Nanobody variants against a bacterial glutaredoxin family protein

The site on this bacterial glutaredoxin family protein poses a problem of mixed chemistry. Its helices place phenylalanine, leucine and methionine beside charged glutamates and lysines, while its loops add backbone groups and further charges. A binder has to cover this surface while compensating for the water it strips from polar atoms.

Target sequence: MSCEITLYTRGDCCLCEEMKEVVRRVAAEFSLRVSETDIDISDDLRRLYGSEVPVLFINGRKAFKYRVTEEELKKRLLREMDPAARH

Starting nanobody (VHH): QVQLQESGGGLVQAGGSLRLSCAASERITSFGLMGWYRQAPGKEREFVATITRSGFTLYADSVKGRFTISRDNAKNTVYLQMNSLKPEDTAVYYCAAVRFRGYEFEDYWGQGTQVTVSS

Folding the sequences together gives this model.
Amino acid sequence: MSCEITLYTRGDCCLCEEMKEVVRRVAAEFSLRVSETDIDISDDLRRLYGSEVPVLFINGRKAFKYRVTEEELKKRLLREMDPAARH
Amino acid sequence: QVQLQESGGGLVQAGGSLRLSCAASERITSFGLMGWYRQAPGKEREFVATITRSGFTLYADSVKGRFTISRDNAKNTVYLQMNSLKPEDTAVYYCAAVRFRGYEFEDYWGQGTQVTVSS
Repeated sequence: MSCEITLYTRGDCCLCEEMKEVVRRVAAEFSLRVSETDIDISDDLRRLYGSEVPVLFINGRKAFKYRVTEEELKKRLLREMDPAARH
Repeated sequence: QVQLQESGGGLVQAGGSLRLSCAASERITSFGLMGWYRQAPGKEREFVATITRSGFTLYADSVKGRFTISRDNAKNTVYLQMNSLKPEDTAVYYCAAVRFRGYEFEDYWGQGTQVTVSS
């Protein structure tokens, strides 16, 4: 069982800085690790996500792009971690 | 070994109240979240309420305004206050806890306590 969170961003991106703050606060609350990646380090990442940043993946699926509130993210993570779904 | 033990279930008339308790064998601050789930006969186990380590709460729509989850870290116990009970709240109620280990998590379940709401 895992909850893998990946945030793709780029420099000079106001929406990216906003999403980083929300994700960091919520992940800290849940004691979860977040992988933050600047897409400009890779041509492949720029091609894949250049028009979609900031984009947040949870367990390999796109969960949010551009904006998310703390409440929306908390609800999404709780659904992902729902132990009843595994019973 | 983590053990969760529910108590406080029983028979109550519609409109009544019950408070469920879930005692943990370890400090509950070691879990990222704890919650209540329920299973009525012939149905899948469904979410009722959860509380995170920092105190954020989330409720199923069917219980909002009627149920309140809370905890007492000193007693290693999570509570579910159930008010304005309805016959459709009849179910076995389970306590669950989730521990995070980096990107992975482990689930722990109690044995359940029966709640029966008569009309």

All structures and outcomes here are computed rather than measured, and real binding may differ. Residues are numbered sequentially along each chain, without an antibody numbering scheme. Each round edits the parent, meaning the best binder so far.

1. Problem: Is L to D at position 58 an upgrade? Solution: No, it is predicted to be more of a sidegrade. In CDR2, L58 rests against target K75 and L78, while aspartate keeps only the K75 contact. A negative charge near that lysine may offset the lost hydrophobic contact. The starting design remains the parent.

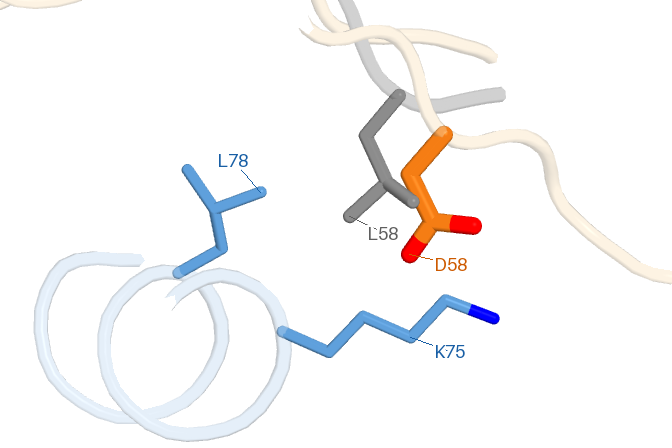
L to D at position 58, with the old side chain in gray, the new one in orange, and target K75 and L78 in blue. Only one of the repeated predictions is pictured each time, with dashes for its possible hydrogen bonds; the text goes by what most predictions agree on, which may be fewer bonds.

2. Problem: Which label fits L to R at position 58: beneficial, detrimental or neutral? Solution: Detrimental, by prediction. The variant has no reliable modelled pose, so its contacts are unknown. Placing a positive charge where leucine meets target K75 plausibly causes repulsion. L58 stays.

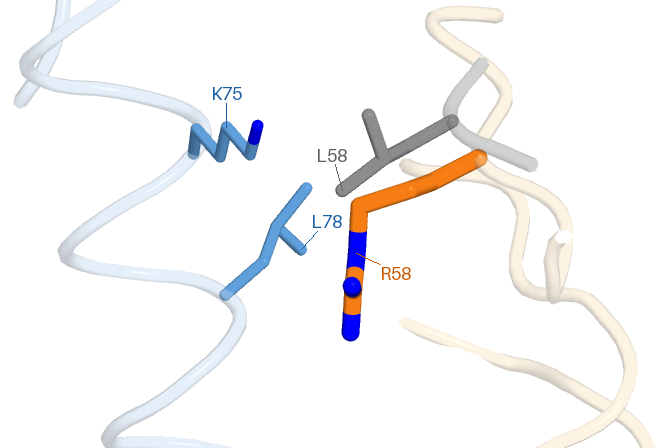
L to R at position 58, with target K75 and L78.

3. Problem: Does L to W at position 58 improve complementarity with the target? Solution: No, predicted binding worsens. The complex cannot be modelled with confidence. Tryptophan is hydrophobic, but its rigid double ring may be too bulky for leucine's place against target K75 and L78. The edit is dropped.

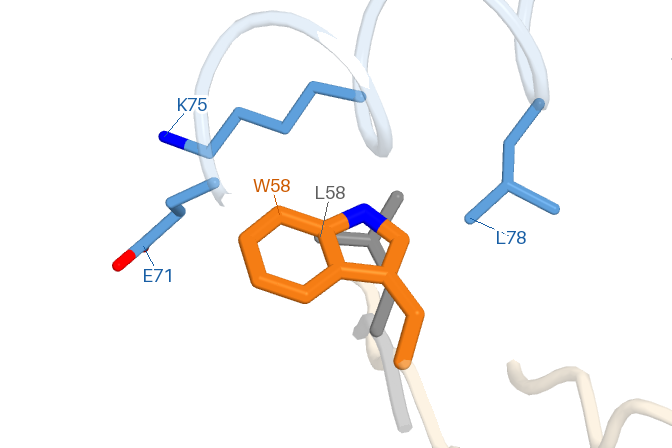
L to W at position 58, with target E71, K75 and L78.

4. Problem: Any binding penalty from F to H at position 105? Solution: Yes, a predicted penalty. In CDR3, F105 contacts target M1, S2, C3, M81 and R86, and shares a backbone hydrogen bond with M1. The variant's pose is uncertain, but a smaller, more polar ring probably fills this space less well. F105 is retained.

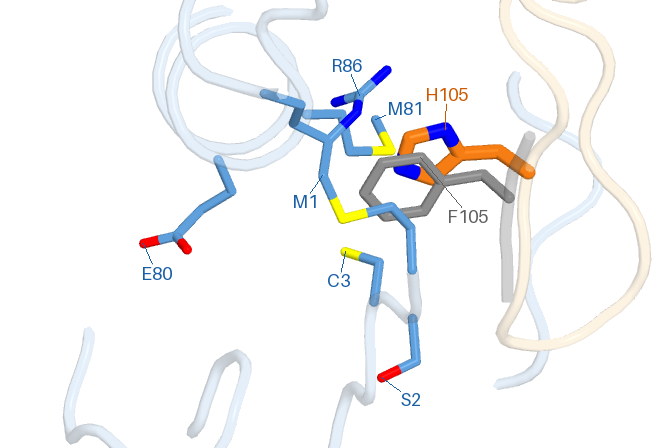
F to H at position 105, with target M1, S2, C3, E80, M81 and R86.

5. Problem: Is D to Q at position 107 deleterious to binding? Solution: Yes, it is expected to be deleterious. D107 in CDR3 lies against target P83 and forms a salt bridge with target R86. Neutral glutamine cannot supply that charge pairing, although without a dependable pose the cause of the decline remains open. The parent keeps D107.

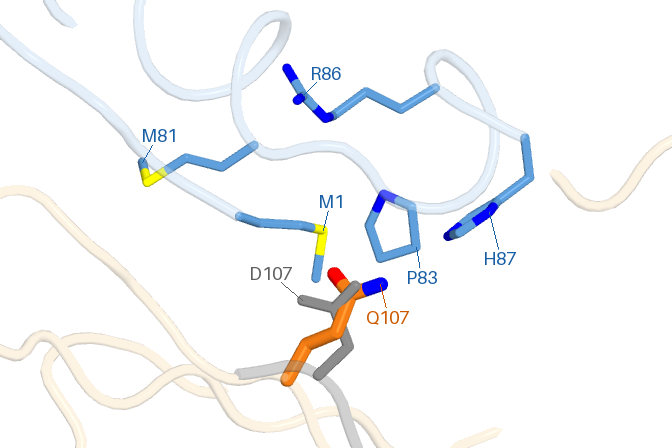
D to Q at position 107, with target M1, M81, P83, R86 and H87.

6. Problem: Would L to M at position 58 be preferred over the parent? Solution: No; neither is predicted to bind better. Methionine reaches target K75 and L78 just as leucine does, as befits a flexible, nonpolar side chain of similar size. The parent is unchanged.

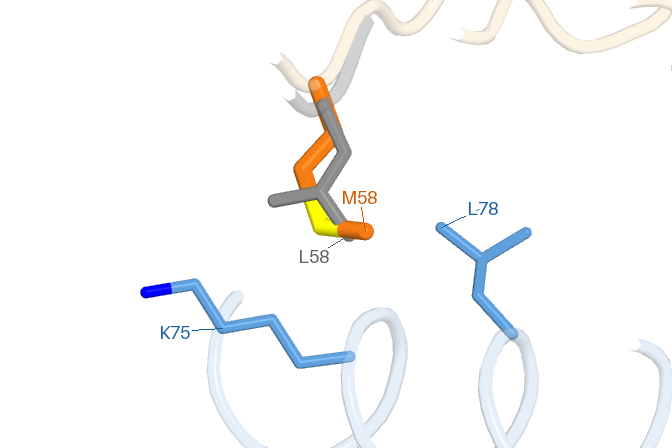
L to M at position 58, with target K75 and L78.

7. Problem: Is D to R at position 107 an upgrade? Solution: No, a computed sidegrade. Arginine gives up the salt bridge to target R86, still touches P83, and hydrogen-bonds to the backbone of target M81. Binder Y37 loses its bond to target D82 and its contact with A84, and binder V98 leaves target P83. The new bond may compensate, but the contacts do not fully explain the tie. D107 stays.

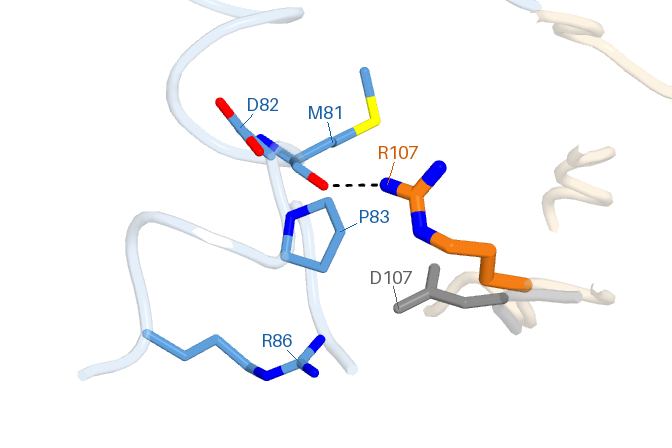
D to R at position 107, with target M81, D82, P83 and R86.

8. Problem: Is Y to I at position 103 beneficial, detrimental or neutral? Solution: Neutral, as modelled. Y103 in CDR3 touches target E4 and R33 and hydrogen-bonds to S35, whereas isoleucine touches target S2 and E4. Both pair their backbone with that of target C3, which suggests that the tyrosine side chain is dispensable. The edit is not carried forward.

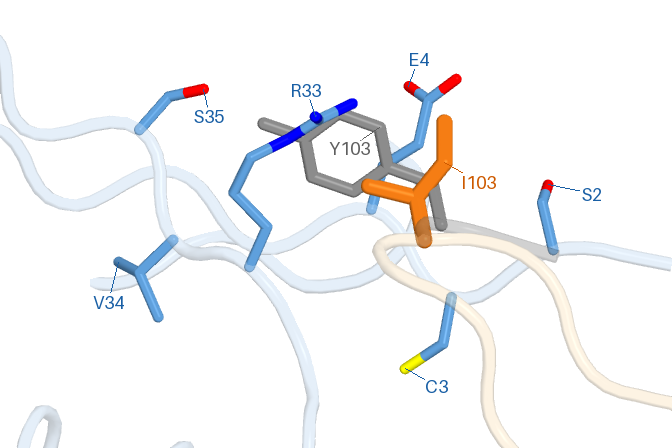
Y to I at position 103, with target S2, C3, E4, R33, V34 and S35.

9. Problem: Does F to K at position 56 improve the fit at the interface? Solution: No, binding is expected to worsen. The CDR2 ring lies against target K74 and L78, and the lysine variant yields no trustworthy pose. It probably both removes nonpolar cover from target L78 and brings like charges together at K74. F56 is kept.

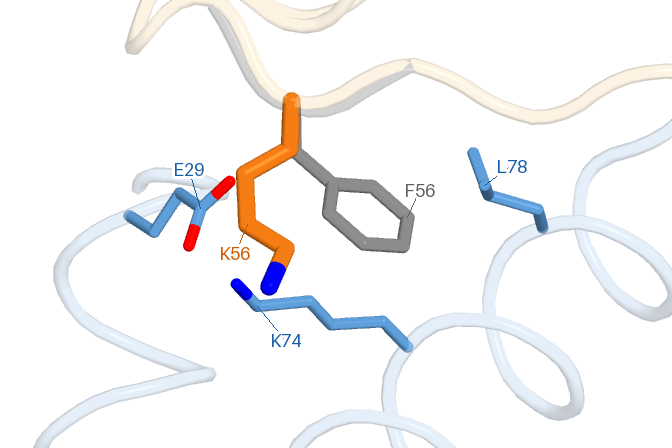
F to K at position 56, laid onto the earlier design's pose, with target E29, K74 and L78.

10. Problem: Any binding penalty from S to T at position 54? Solution: None is predicted, and no bonus either. At this CDR2 position, both residues touch target E29 and hydrogen-bond to it. Threonine preserves the hydroxyl, and its extra methyl finds no new partner. The starting design is still the parent.

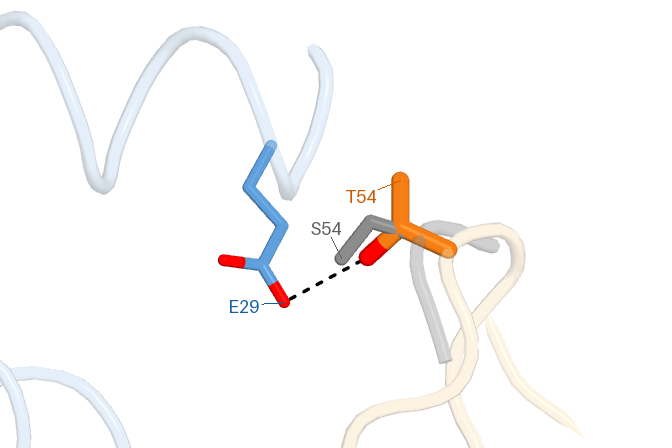
S to T at position 54, with target E29.

11. Problem: Is L to F at position 33 deleterious to binding? Solution: No; it is predicted to be advantageous. In CDR1, leucine only grazes target L78 and M81, while phenylalanine settles against target F30, L78, M81 and P83. The larger ring appears to fill a hydrophobic gap, outweighing a lost hydrogen bond between binder Y37 and target D82. This variant becomes the parent.

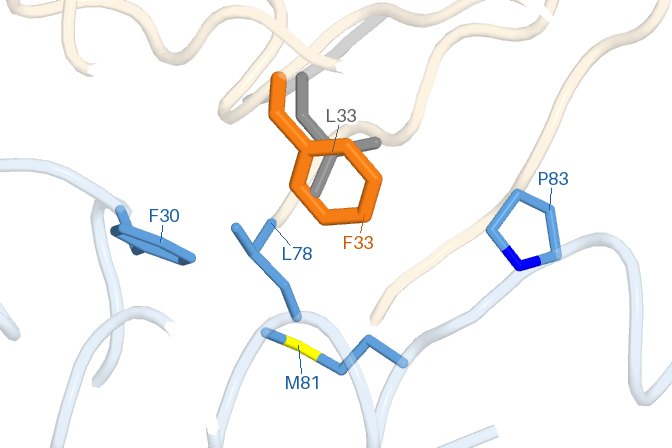
L to F at position 33, with target F30, L78, M81 and P83.

12. Problem: Would F to Y at position 33 be preferred for engaging the target? Solution: No, the parent is predicted to bind better. Tyrosine keeps target L78 and P83 and hydrogen-bonds to the M81 backbone, but loses the packing against F30 and M81. Accommodating a hydroxyl in this nonpolar patch seems to cost more than the bond returns. F33 stays.

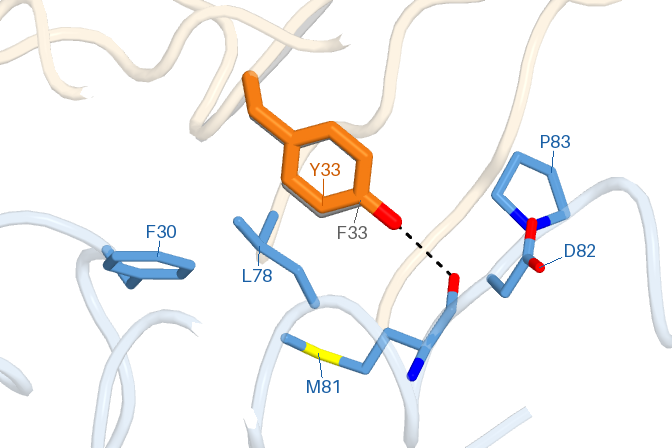
F to Y at position 33, with target F30, L78, M81, D82 and P83.

13. Problem: Is G to V at position 32 an upgrade? Solution: Yes, a predicted upgrade. The CDR1 glycine makes no consistent contact, whereas valine meets target F30. Binder Y37 regains its bond to target D82, although binder T52 and F100 lose touch with target F30, and F100 also with target M81. Valine may cover the target's ring better and may stiffen its own loop. V32 joins F33 in the parent.

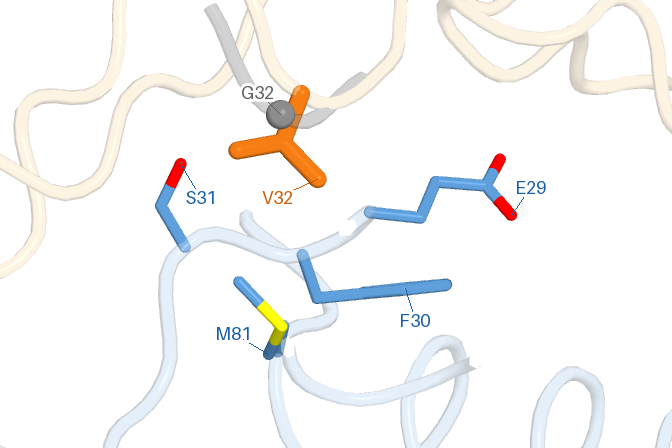
G to V at position 32, with target E29, F30, S31 and M81.

14. Problem: Which label suits S to K at position 54: beneficial, detrimental or neutral? Solution: Neutral, by prediction. Lysine remains against target E29 but lacks serine's hydrogen bond, and no salt bridge replaces it. Loose attraction between the opposite charges may make up the difference. The parent keeps S54.

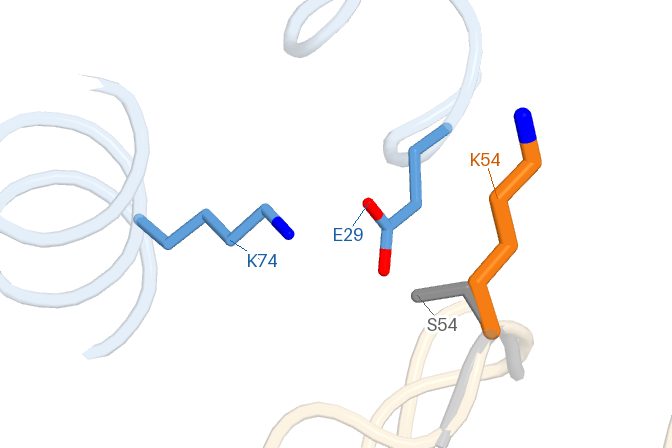
S to K at position 54, with target E29 and K74.

15. Problem: Does F to W at position 33 improve complementarity? Solution: No, predicted binding becomes far worse. Tryptophan touches target L78, M81 and P83, as F33 does in the current parent. Elsewhere, binder T52 loses target L78 and binder F105 loses target C3, while binder Y37 and E104 gain packing with target D82 and M1, respectively. An oversized ring may shift the interface, though these changes hardly explain so large a decline. F33 is retained.

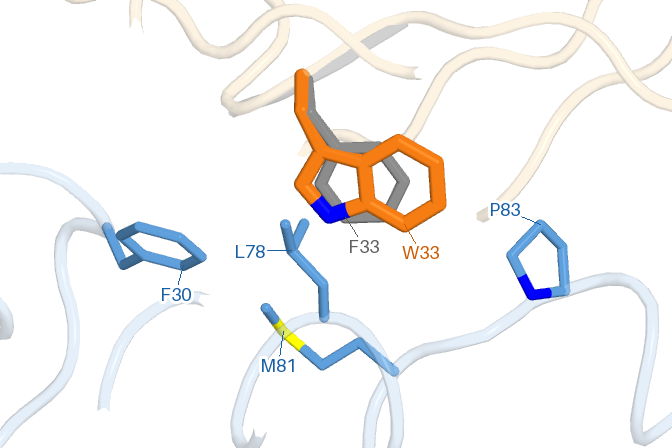
F to W at position 33, with target F30, L78, M81 and P83.

16. Problem: Any binding penalty from D to K at position 107? Solution: Yes, a computed penalty. Lysine stays against target P83 and hydrogen-bonds to its backbone, but forfeits the salt bridge to target R86. Binder F105 also loses R86, and binder Y37 loses its bond to target D82. Charge reversal alone is an unlikely explanation, since arginine is tolerated on an earlier parent in round 7. D107 stays.

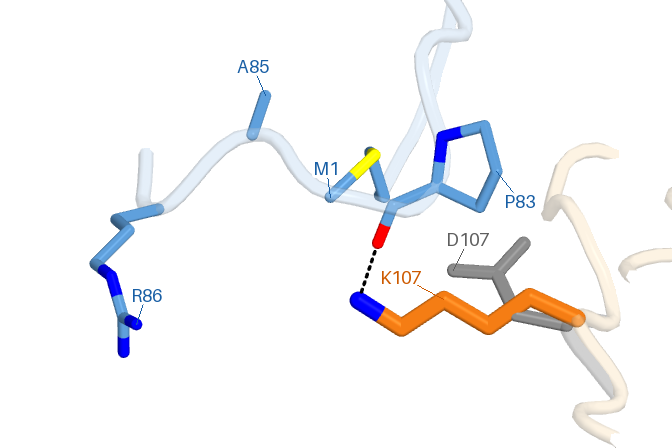
D to K at position 107, with target M1, P83, A85 and R86.

17. Problem: Is F to Y at position 100 deleterious to binding? Solution: No; it is expected to be advantageous. The parent's F100, in CDR3, touches only target L32. Tyrosine keeps that contact, adds target S2 and M81, and hydrogen-bonds to the backbone of target C3. Binder Y37 also gains packing against target D82. The hydroxyl probably anchors the ring where it can pack more fully. Y100 is carried forward.

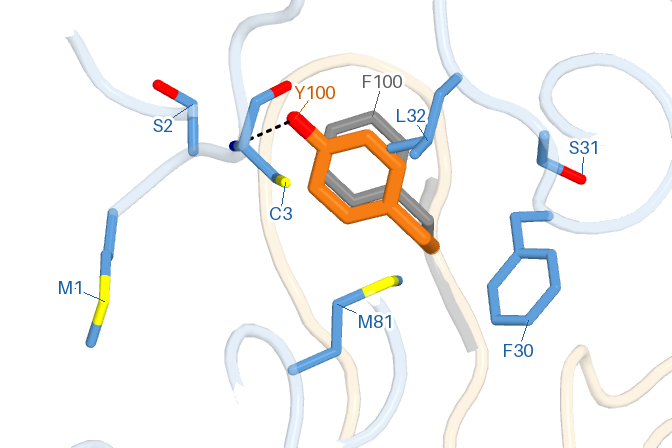
F to Y at position 100, with target M1, S2, C3, F30, S31, L32 and M81.

The best design overall combines G to V at position 32, L to F at position 33 and F to Y at position 100. It is predicted to be far better than the start, and its interface is modelled with confidence.

Final sequence: QVQLQESGGGLVQAGGSLRLSCAASERITSFVFMGWYRQAPGKEREFVATITRSGFTLYADSVKGRFTISRDNAKNTVYLQMNSLKPEDTAVYYCAAVRYRGYEFEDYWGQGTQVTVSS

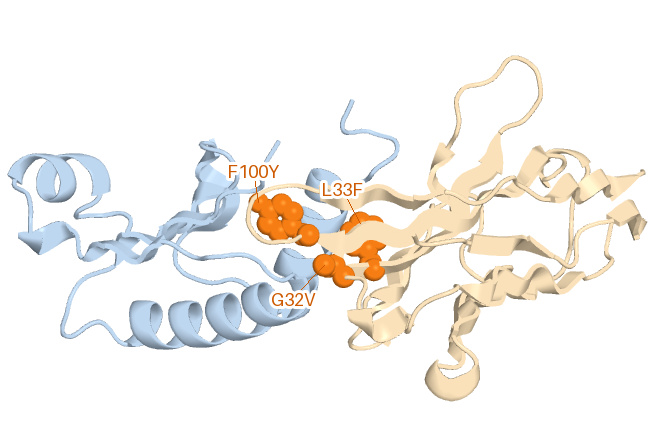
The final complex, with the target in pale blue, the binder in pale orange and the side chains that differ from the start as orange spheres.

What does this target want from a binder? The predictions favor well-sized hydrophobic cover for target F30, L78, M81 and P83. On the binder, that means valine at 32 and phenylalanine at 33, supported by F56 and by leucine or methionine at 58, where aspartate is also tolerated. Toward the target's N-terminus, they favor binder F105 and Y100. An added hydroxyl appears to pay when its hydrogen bond comes with more packing, as at 100, and to cost when it displaces packing, as at 33.

Polar contacts surround this core in the model. Binder T52, R53 and S54 hydrogen-bond to target E29, binder Y37 bonds to target D82, and binder D107 pairs with target R86. Binder positions 54 and 103 accept the substitutions tried, without gain.

The predictions disfavor tryptophan at binder position 33 most strongly. They also argue against tyrosine at 33, tryptophan at 58, histidine at 105, glutamine or lysine at 107, and positive charges at 56 or 58, which face target K74 and K75.